Target, a bacterial ABM domain-containing protein: MTIEYIRYVLVEHEPAALIAAYEQARVHLDMAPECLAYDLTQCDDEPNSLILRIEWTSGAAHMQGFRRGPHFPPFLAAIRAFIPEIAEMRHYRPRIVSGS

Starting nanobody: EVQLVESGGGLVQAGGSLRLFCAASGFISNSFTTAWLRQAPGKRREWVADINRYGSTNYADSVKDRFTISRDNAKNTVSLQMNSLKPEDTAIYFCARGLLTYGGEPMDDESDYFYWGQGTQVTVSS

Modelled complex:
């Protein structure tokens, strides 16, 4: 399993536009067997700063499965306008330290 | 809006060198991988090299050890140094940007790229 964090820092778009775009895009994650979970969060102090967190079954499943599969083109189309405003996008090893 | 502009193309003798430049304008995210792809007459576009935001590089086998991709963050440019050029390197060279890959793996499929320049012609004569 790998965790993808995508941090947006919006300049040209309002947060509501990004949120609406992910409401459209999420169906393509829901249909993808490689995607285990996702959430979009917004910074309380800086409303234009948002983080998308996606749990992938593996880095290879993300890159060779999802990115090359039938669900990626419509997912990309839904969020393409916002990609220039991504400030950070990385994969992380999950749950090195965790609790509940 | 992101715009990519290539420069440095031209006519060169076999065995010569060229340096291509890719300049980006508009709002720029650090999360892109930048690549060079090329299209020879009558062939499909092929990936040549890429560089990610962390400086990790990948090369097609056909250009390895002859081409060097590099970036200058202060100038917001990516360049391709092409040495020991061969007639088979003749192509239109495109600068492109796509999403970052995990672990520095190559982005060797043109469908990984969604911002493109107009291309610059490189012609290598025998």
């Amino acid at each position: 399993m790998t965790i993808e964090y995508i941090r947006y820092v919006l300049v040209e778009h309002e947060p509501a536009a990004l949120i609406a775009a992910y409401e459209q895009a999420r169906v393509h994650l829901d249909m993808a067997p490689e995607c285990l979970a996702y959430d979009l969060t917004q910074c309380d102090d800086e409303p234009n700063s948002l983080i998308l967190r996606i749990e992938w079954t593996s880095g290879a499943a993300h890159m060779q499965g999802f990115r090359r599969g039938p669900h990626f083109p419509p997912f990309l189309a839904a969020i393409r306008a916002f990609i220039p405003e991504i400030a950070e996008m990385r994969h992380y090893r999950p749950r090195i330290v965790s609790g509940s | 809006e992101v715009q990519l502009v290539e420069s440095g193309g031209g006519l060169v003798q076999a065995g010569g060198s060229l340096r291509l430049f890719c300049a980006a304008s508009g709002f720029i995210s650090n999360s892109f991988t930048t690549a060079w792809l090329r299209q020879a007459p009558g062939k499909r576009r092929e990936w040549v090299a890429d560089i990610n935001r962390y400086g990790s590089t990948n090369y097609a086998d056909s250009v390895k050890d002859r081409f060097t991709i590099s970036r200058d963050n202060a100038k917001n440019t990516v360049s391709l140094q092409m040495n020991s050029l061969k007639p088979e390197d003749t192509a239109i060279y495109f600068c492109a940007r796509g999403l970052l890959t995990y672990g520095g793996e190559p982005m060797d499929d043109e469908s990984d790229y969604f911002y493109w320049g107009q291309g610059t012609q490189v012609t290598v004569s025998s």

The site on the target combined a loop and strand running from Pro84 to His91, nearby Glu4 and Val11, and helical residues including Met63, Arg67, Arg68, Phe72 and Ile83. Residues are numbered sequentially along each chain, not by an antibody scheme, and every replacement was in the nanobody. All structures and binding effects were computed, and none was tested experimentally.

## Mutant 1

Changing phenylalanine 32 to leucine in CDR1 and leucine 99 to glutamate in CDR3 gave a mutant predicted to bind worse than the starting design. Neither molecule could be placed reliably on the target, so contacts offered no explanation.

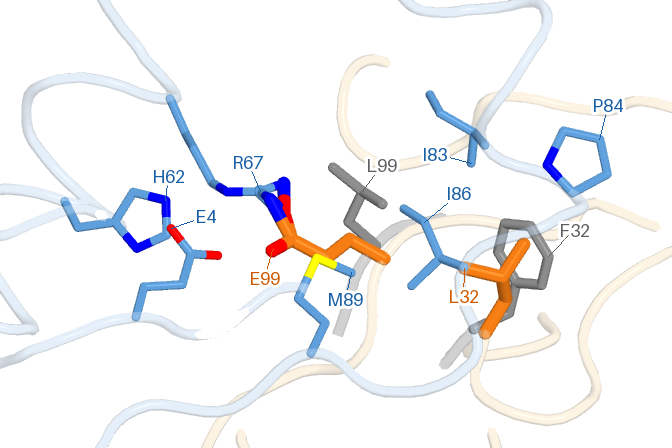
Leucine 99 to glutamate and phenylalanine 32 to leucine, with old side chains gray, new ones orange, and target residues, including Arg67, Ile83 and Met89, blue. Here and below, any dashes link polar atoms that lie close in one sampled model; a bond that most other predictions lack is treated as absent in the text.

## Mutant 2

With serine 29 to glycine in CDR1 and threonine 101 to serine in CDR3, the nanobody was predicted to bind far better than the start. It now had a defined position: Gly29 formed a backbone-to-backbone hydrogen bond with target Ile86, while Ser101 grazed target Met63. Glycine may have let the main chains approach, although neither replacement was tested alone. Both were carried forward in the best design so far.

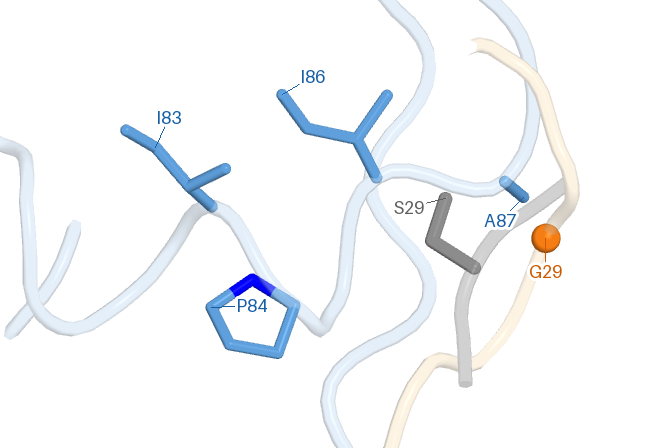
Serine 29 to glycine, with target Ile83, Pro84, Ile86 and Ala87.

## Mutant 3

The leucine 99 to isoleucine mutant was predicted to bind worse than the best design so far. Leu99 had nestled against target Arg67, Phe72, Ile83 and Met89; isoleucine kept all but Phe72. The two are equally large and both hydrophobic, so the position of the branch probably mattered.

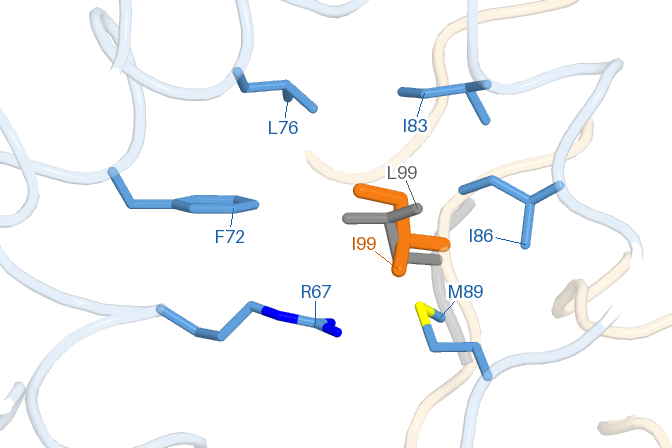
Leucine 99 to isoleucine, with target Arg67, Phe72, Ile83 and Met89.

## Mutant 4

Glycine 29 to isoleucine and tyrosine 102 to leucine made predicted binding far worse. In CDR3, Tyr102 had hydrogen-bonded to target Glu4 and lain against target His62, Met63 and Met89 through His91. The mutant had no reliable placement, which could reflect the missing ring and hydroxyl, crowding at position 29, or both.

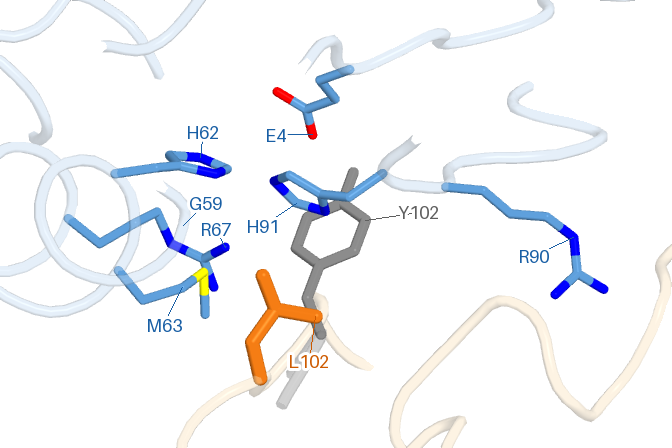
Tyrosine 102 to leucine, with target Glu4, His62, Met63 and His91.

## Mutant 5

A mutant combining glycine 29 to aspartate with tyrosine 102 to serine was predicted to bind worse. Asp29 rested on target Ala87 without the bond to target Ile86. Ser102 hydrogen-bonded to target His91 but reached none of tyrosine's other partners. Binder Ser31 also let go of the target strand, and a new salt bridge from binder Asp108 to target Arg68 apparently did not compensate.

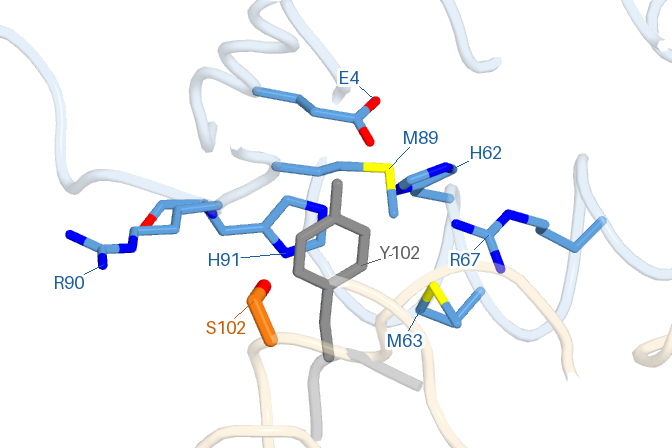
Tyrosine 102 to serine, with target Glu4, Met63, Met89 and His91.

## Mutant 6

After glycine 26 to alanine and glycine 29 to alanine, the nanobody was predicted to bind much worse. Its orientation became uncertain. Gly26 had only brushed target Pro84, whereas Gly29 had bonded to target Ile86. Even a methyl group may have crowded the interface or restricted CDR1, though either replacement could have been responsible.

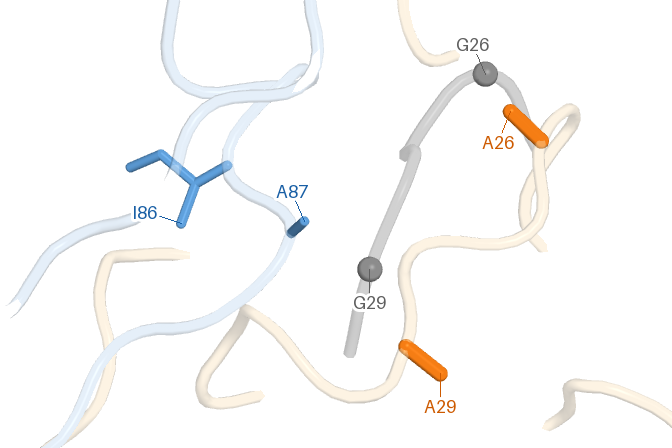
Glycines 26 and 29 to alanine, overlaid on the earlier design's pose, with target Ile86 and Ala87.

## Mutant 7

Serine 31 to lysine, paired with tyrosine 115 to methionine, gave far worse predicted binding. Ser31 had hydrogen-bonded to the backbone of target Met89. Tyr115, in CDR3, had bonded to the backbone of target Arg80 and covered target Ile83 and Pro84. No dependable complex emerged, perhaps because lysine was too long for serine's place or methionine was a poor substitute for a flat ring.

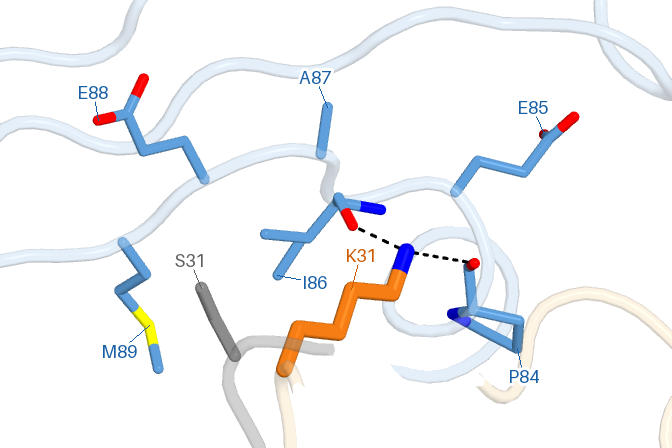
Serine 31 to lysine, with target Pro84 through Met89.

## Mutant 8

Changing tyrosine 54 to valine in CDR2 and leucine 99 to glutamate produced a mutant predicted to bind far worse. It could not be positioned with confidence. Tyr54 had only skimmed target Met89 and Arg90, so the likelier cause was a charge entering Leu99's largely hydrophobic surroundings.

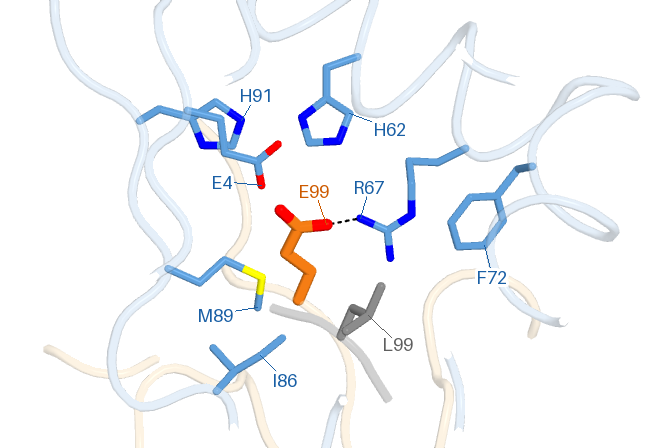
Leucine 99 to glutamate, with target Arg67, Phe72, Ile86 and Met89.

## Mutant 9

With tyrosine 102 to alanine and tyrosine 115 to phenylalanine, the nanobody was predicted to bind worse. Ala102 retained only faint contact with target Met63 and His91. Phe115 still covered target Ile83 and Pro84 but lacked the hydroxyl that had bonded to target Arg80. Binder Leu99 and Leu100 lost contacts too, suggesting a wider loosening of CDR3.

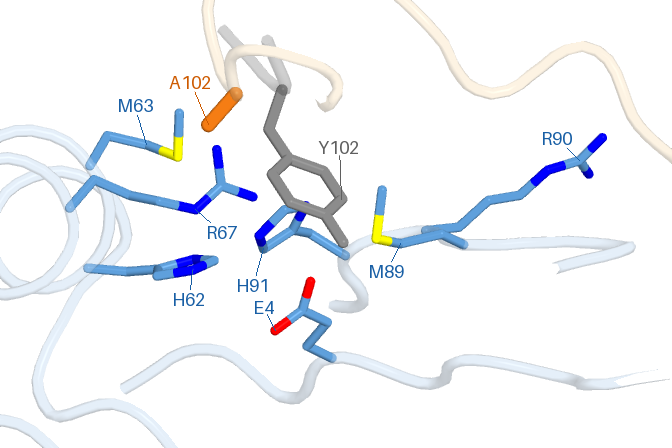
Tyrosine 102 to alanine, with target Glu4, His62, Met63 and His91.

## Mutant 10

Glycine 29 to tyrosine and leucine 99 to aspartate caused a large drop in predicted binding. No clear binding arrangement remained. Plausibly, the ring obstructed the backbone approach to target Ile86, while the carboxylate was ill suited to target Phe72, Ile83 and Met89.

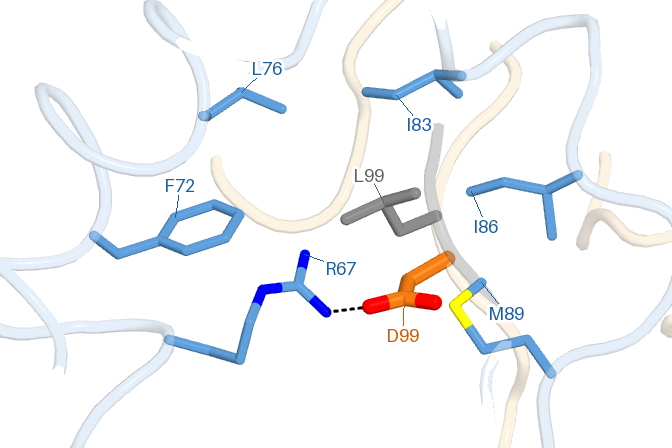
Leucine 99 to aspartate, with target Arg67, Phe72, Ile83 and Met89.

## Mutant 11

The mutant carrying phenylalanine 27 to methionine and tyrosine 54 to asparagine was predicted to bind worse. Phe27 in CDR1 had packed against target Pro84, as aromatic rings often do with proline, but methionine scarcely reached it. Asn54 made no lasting contact. Binder Ile28 also shifted from target Val11 to Val9, so the cost may have extended beyond the replaced rings.

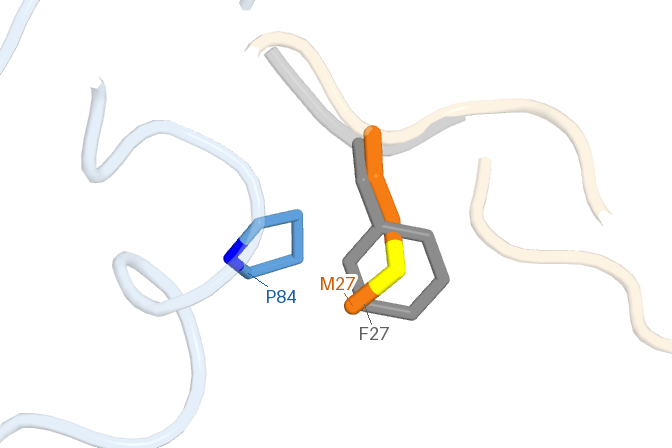
Phenylalanine 27 to methionine, with target Pro84.

## Mutant 12

On its own, phenylalanine 32 to valine made predicted binding far worse. Phe32 had leaned on target Ile83, and without it the nanobody had no trustworthy placement. That contact seemed modest for so large an effect, so the ring may also have supported the loop's shape.

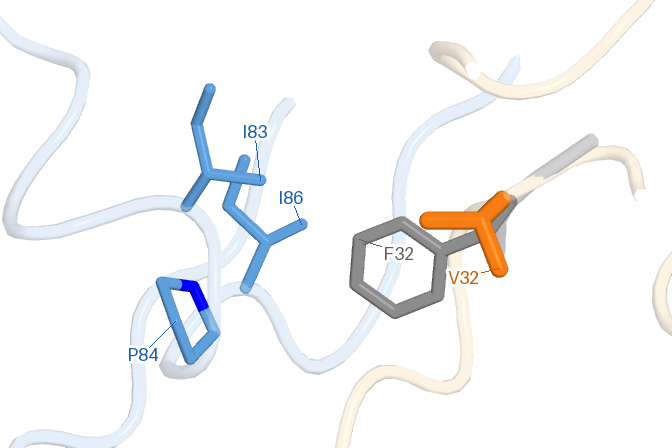
Phenylalanine 32 to valine, with target Ile83, Pro84 and Ile86.

## Mutant 13

Isoleucine 28 to phenylalanine and serine 101 to aspartate yielded a mutant predicted to bind worse. Ile28 had fitted against target Val11, Glu85 and Ala87, its backbone bonded to that of target Pro84. Phe28 held none of these, and binder Gly29 and Ser31 lost their hydrogen bonds, although Asp101 packed against target Met63. The larger ring probably displaced CDR1.

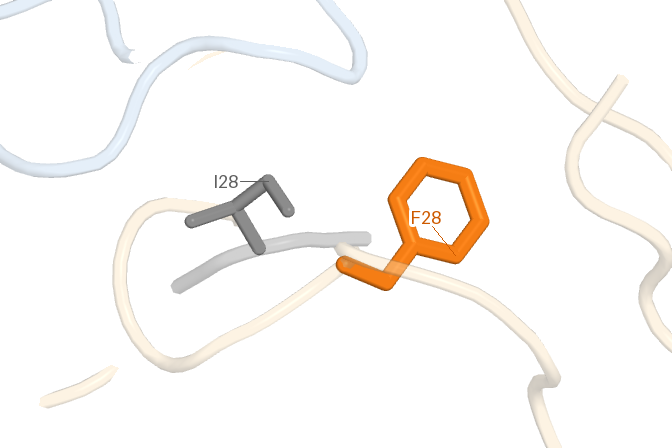
Isoleucine 28 to phenylalanine, with the old binder overlaid on the new pose and no target residue near enough to draw.

## Mutant 14

With arginine 53 to methionine in CDR2 and leucine 100 to glutamine in CDR3, the nanobody was predicted to bind better. Arg53 had held a positive charge near target Arg90, so neutral methionine, which touched it only lightly, plausibly relieved repulsion. Gln100 kept the backbone bond to target Arg67 but lost leucine's packing against target Met89, while the backbone of binder Pro106 gained a bond to target Arg68. The replacements' contributions could not be separated, and both entered the best design so far.

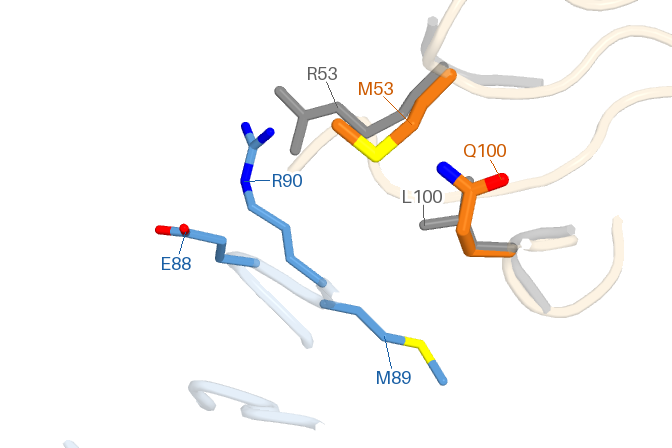
Leucine 100 to glutamine and arginine 53 to methionine, with target Glu88, Met89 and Arg90.

## Mutant 15

Adding serine 31 to asparagine and tyrosine 102 to tryptophan worsened predicted binding. Asn31 preserved serine's contacts and added a bond to the backbone of target Ala87. Trp102 lay against target Gly59, Met63 and His91 but lost the bond to target Glu4 and much of tyrosine's packing, making it the more likely cause.

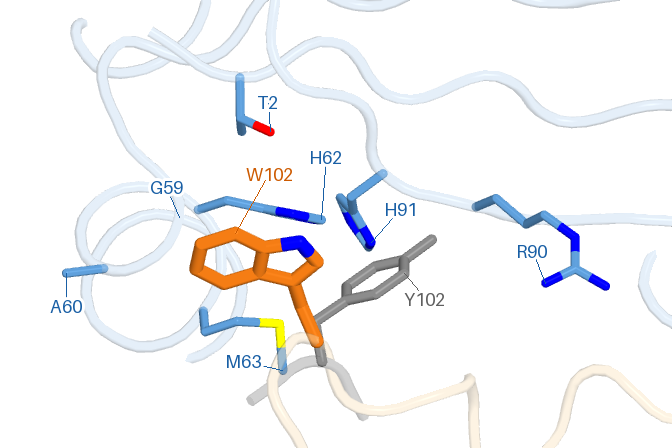
Tyrosine 102 to tryptophan, with target Gly59, Met63 and His91.

## Mutant 16

Methionine 53 to aspartate and serine 101 to leucine left predicted binding about the same. Asp53 formed a salt bridge with target Arg90, and Leu101 packed against target Met63. However, binder Leu99 traded its packing against target Arg67 and Phe72 for a backbone bond to that arginine, and binder Pro106 lost its bond. Gains and losses may have cancelled, and neither replacement was kept.

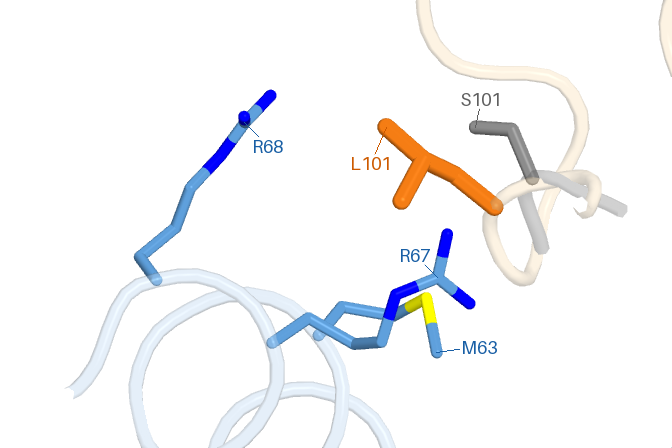
Serine 101 to leucine, with target Met63, Arg67 and Arg68.

## Mutant 17

A mutant with glycine 26 to methionine and isoleucine 28 to leucine was predicted to bind about as well as the best design so far. Met26 had no stable partner, Leu28 merely brushed target Pro84, and binder Gly29 lost its backbone bond. New hydrogen bonds from binder Ser31 and Tyr54 to the target backbone, at Ile83 and Met89 respectively, perhaps made up the difference. The pair was not carried forward.

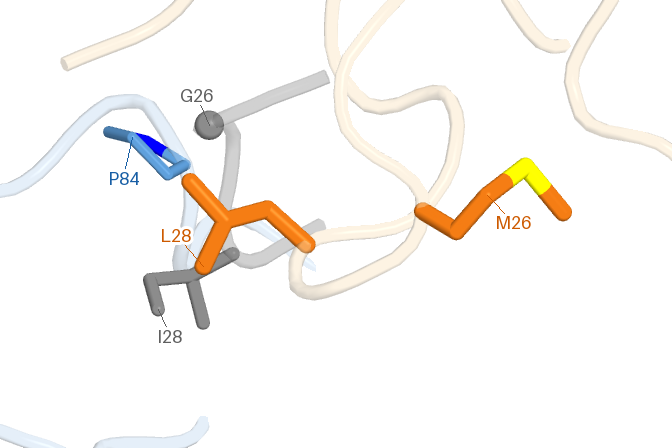
Isoleucine 28 to leucine and glycine 26 to methionine, with target Pro84 and the old binder overlaid on the new pose.

## Mutant 18

After glycine 29 to isoleucine and serine 101 to valine, the nanobody was predicted to bind far worse. Its place on the target was no longer defined. A branched side chain may have blocked the approach to target Ile86, but valine also resembles the original Thr101 in shape and could have contributed.

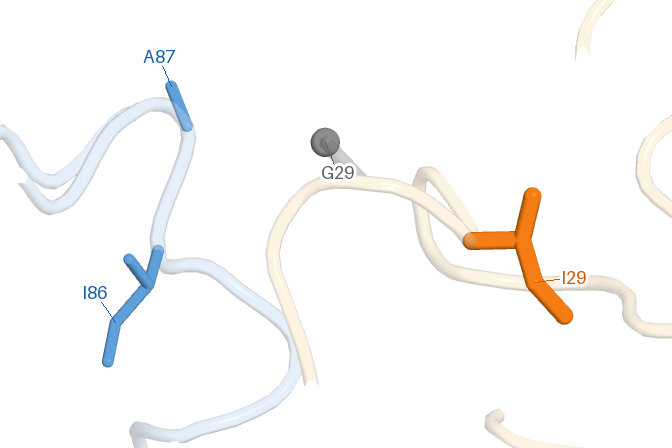
Glycine 29 to isoleucine, overlaid on the earlier design's pose, with target Ile86 and Ala87.

## Mutant 19

The methionine 53 to serine mutant was predicted to bind better, and the replacement was kept. Met53 had grazed target Met89 and Arg90, whereas serine made no persistent contact. Elsewhere, binder Gln100 gained packing against target Met89 and binder Glu105 against target Met63, while binder Tyr115 lost its bond to target Arg80. Serine's own contacts did not explain the gain; its small size may have let CDR3 settle differently.

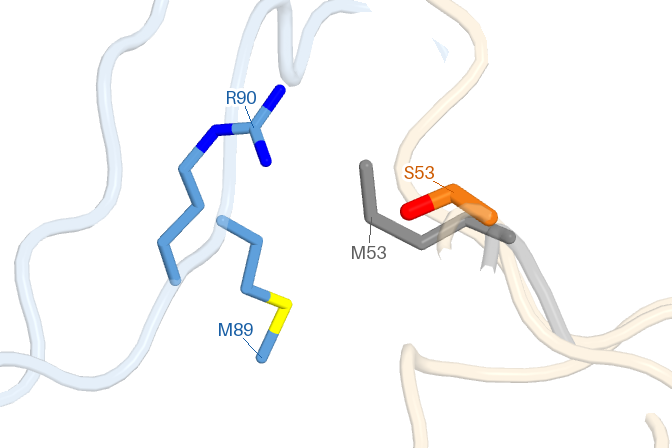
Methionine 53 to serine, with target Met89 and Arg90.

## The overall best design

Mutant 19 was the best overall and was predicted to bind far better than the start. It carried serine 29 to glycine, arginine 53 to serine, leucine 100 to glutamine and threonine 101 to serine.

Final sequence: EVQLVESGGGLVQAGGSLRLFCAASGFIGNSFTTAWLRQAPGKRREWVADINSYGSTNYADSVKDRFTISRDNAKNTVSLQMNSLKPEDTAIYFCARGLQSYGGEPMDDESDYFYWGQGTQVTVSS

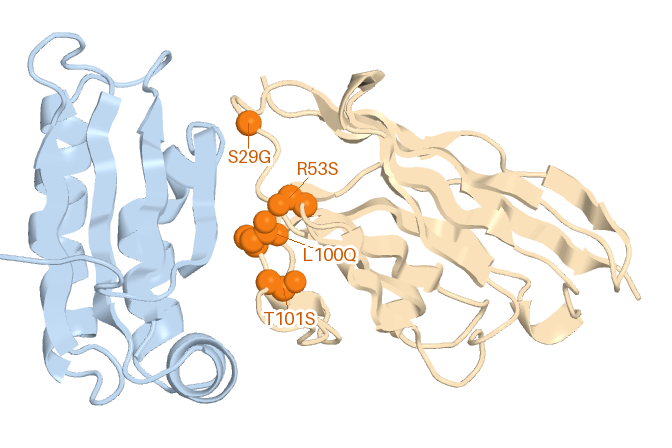
The whole final complex, with the target pale blue, the binder pale orange and side chains that differ from the start as orange spheres.

## What the predictions favored

CDR1 and CDR3 carried most of the confidently modelled interface. In CDR1, the predictions favored hydrogen bonds to the target backbone between Pro84 and Met89, made by Ile28, Gly29 and a small polar Ser31, with aromatic rings at 27 and 32 against target Pro84 and Ile83.

In CDR3, they favored leucine at 99 on the hydrophobic patch and tyrosine at 102, whose ring packed broadly while its hydroxyl could reach target Glu4. Binder Phe114 and Tyr115 added aromatic packing around target Ile83, and binder Asp108 and Asp112 formed salt bridges with target Arg68, although of these only Tyr115 was varied. At position 53 in CDR2, small, neutral serine did best.

The predictions argued against a positive charge facing target Arg90, an acid or isoleucine at binder position 99, valine at 32, a ring at 28, and replacing Gly29 or Tyr102. Only isoleucine 99, valine 32 and serine 53 were tested singly, so the other preferences remained inferences from paired replacements.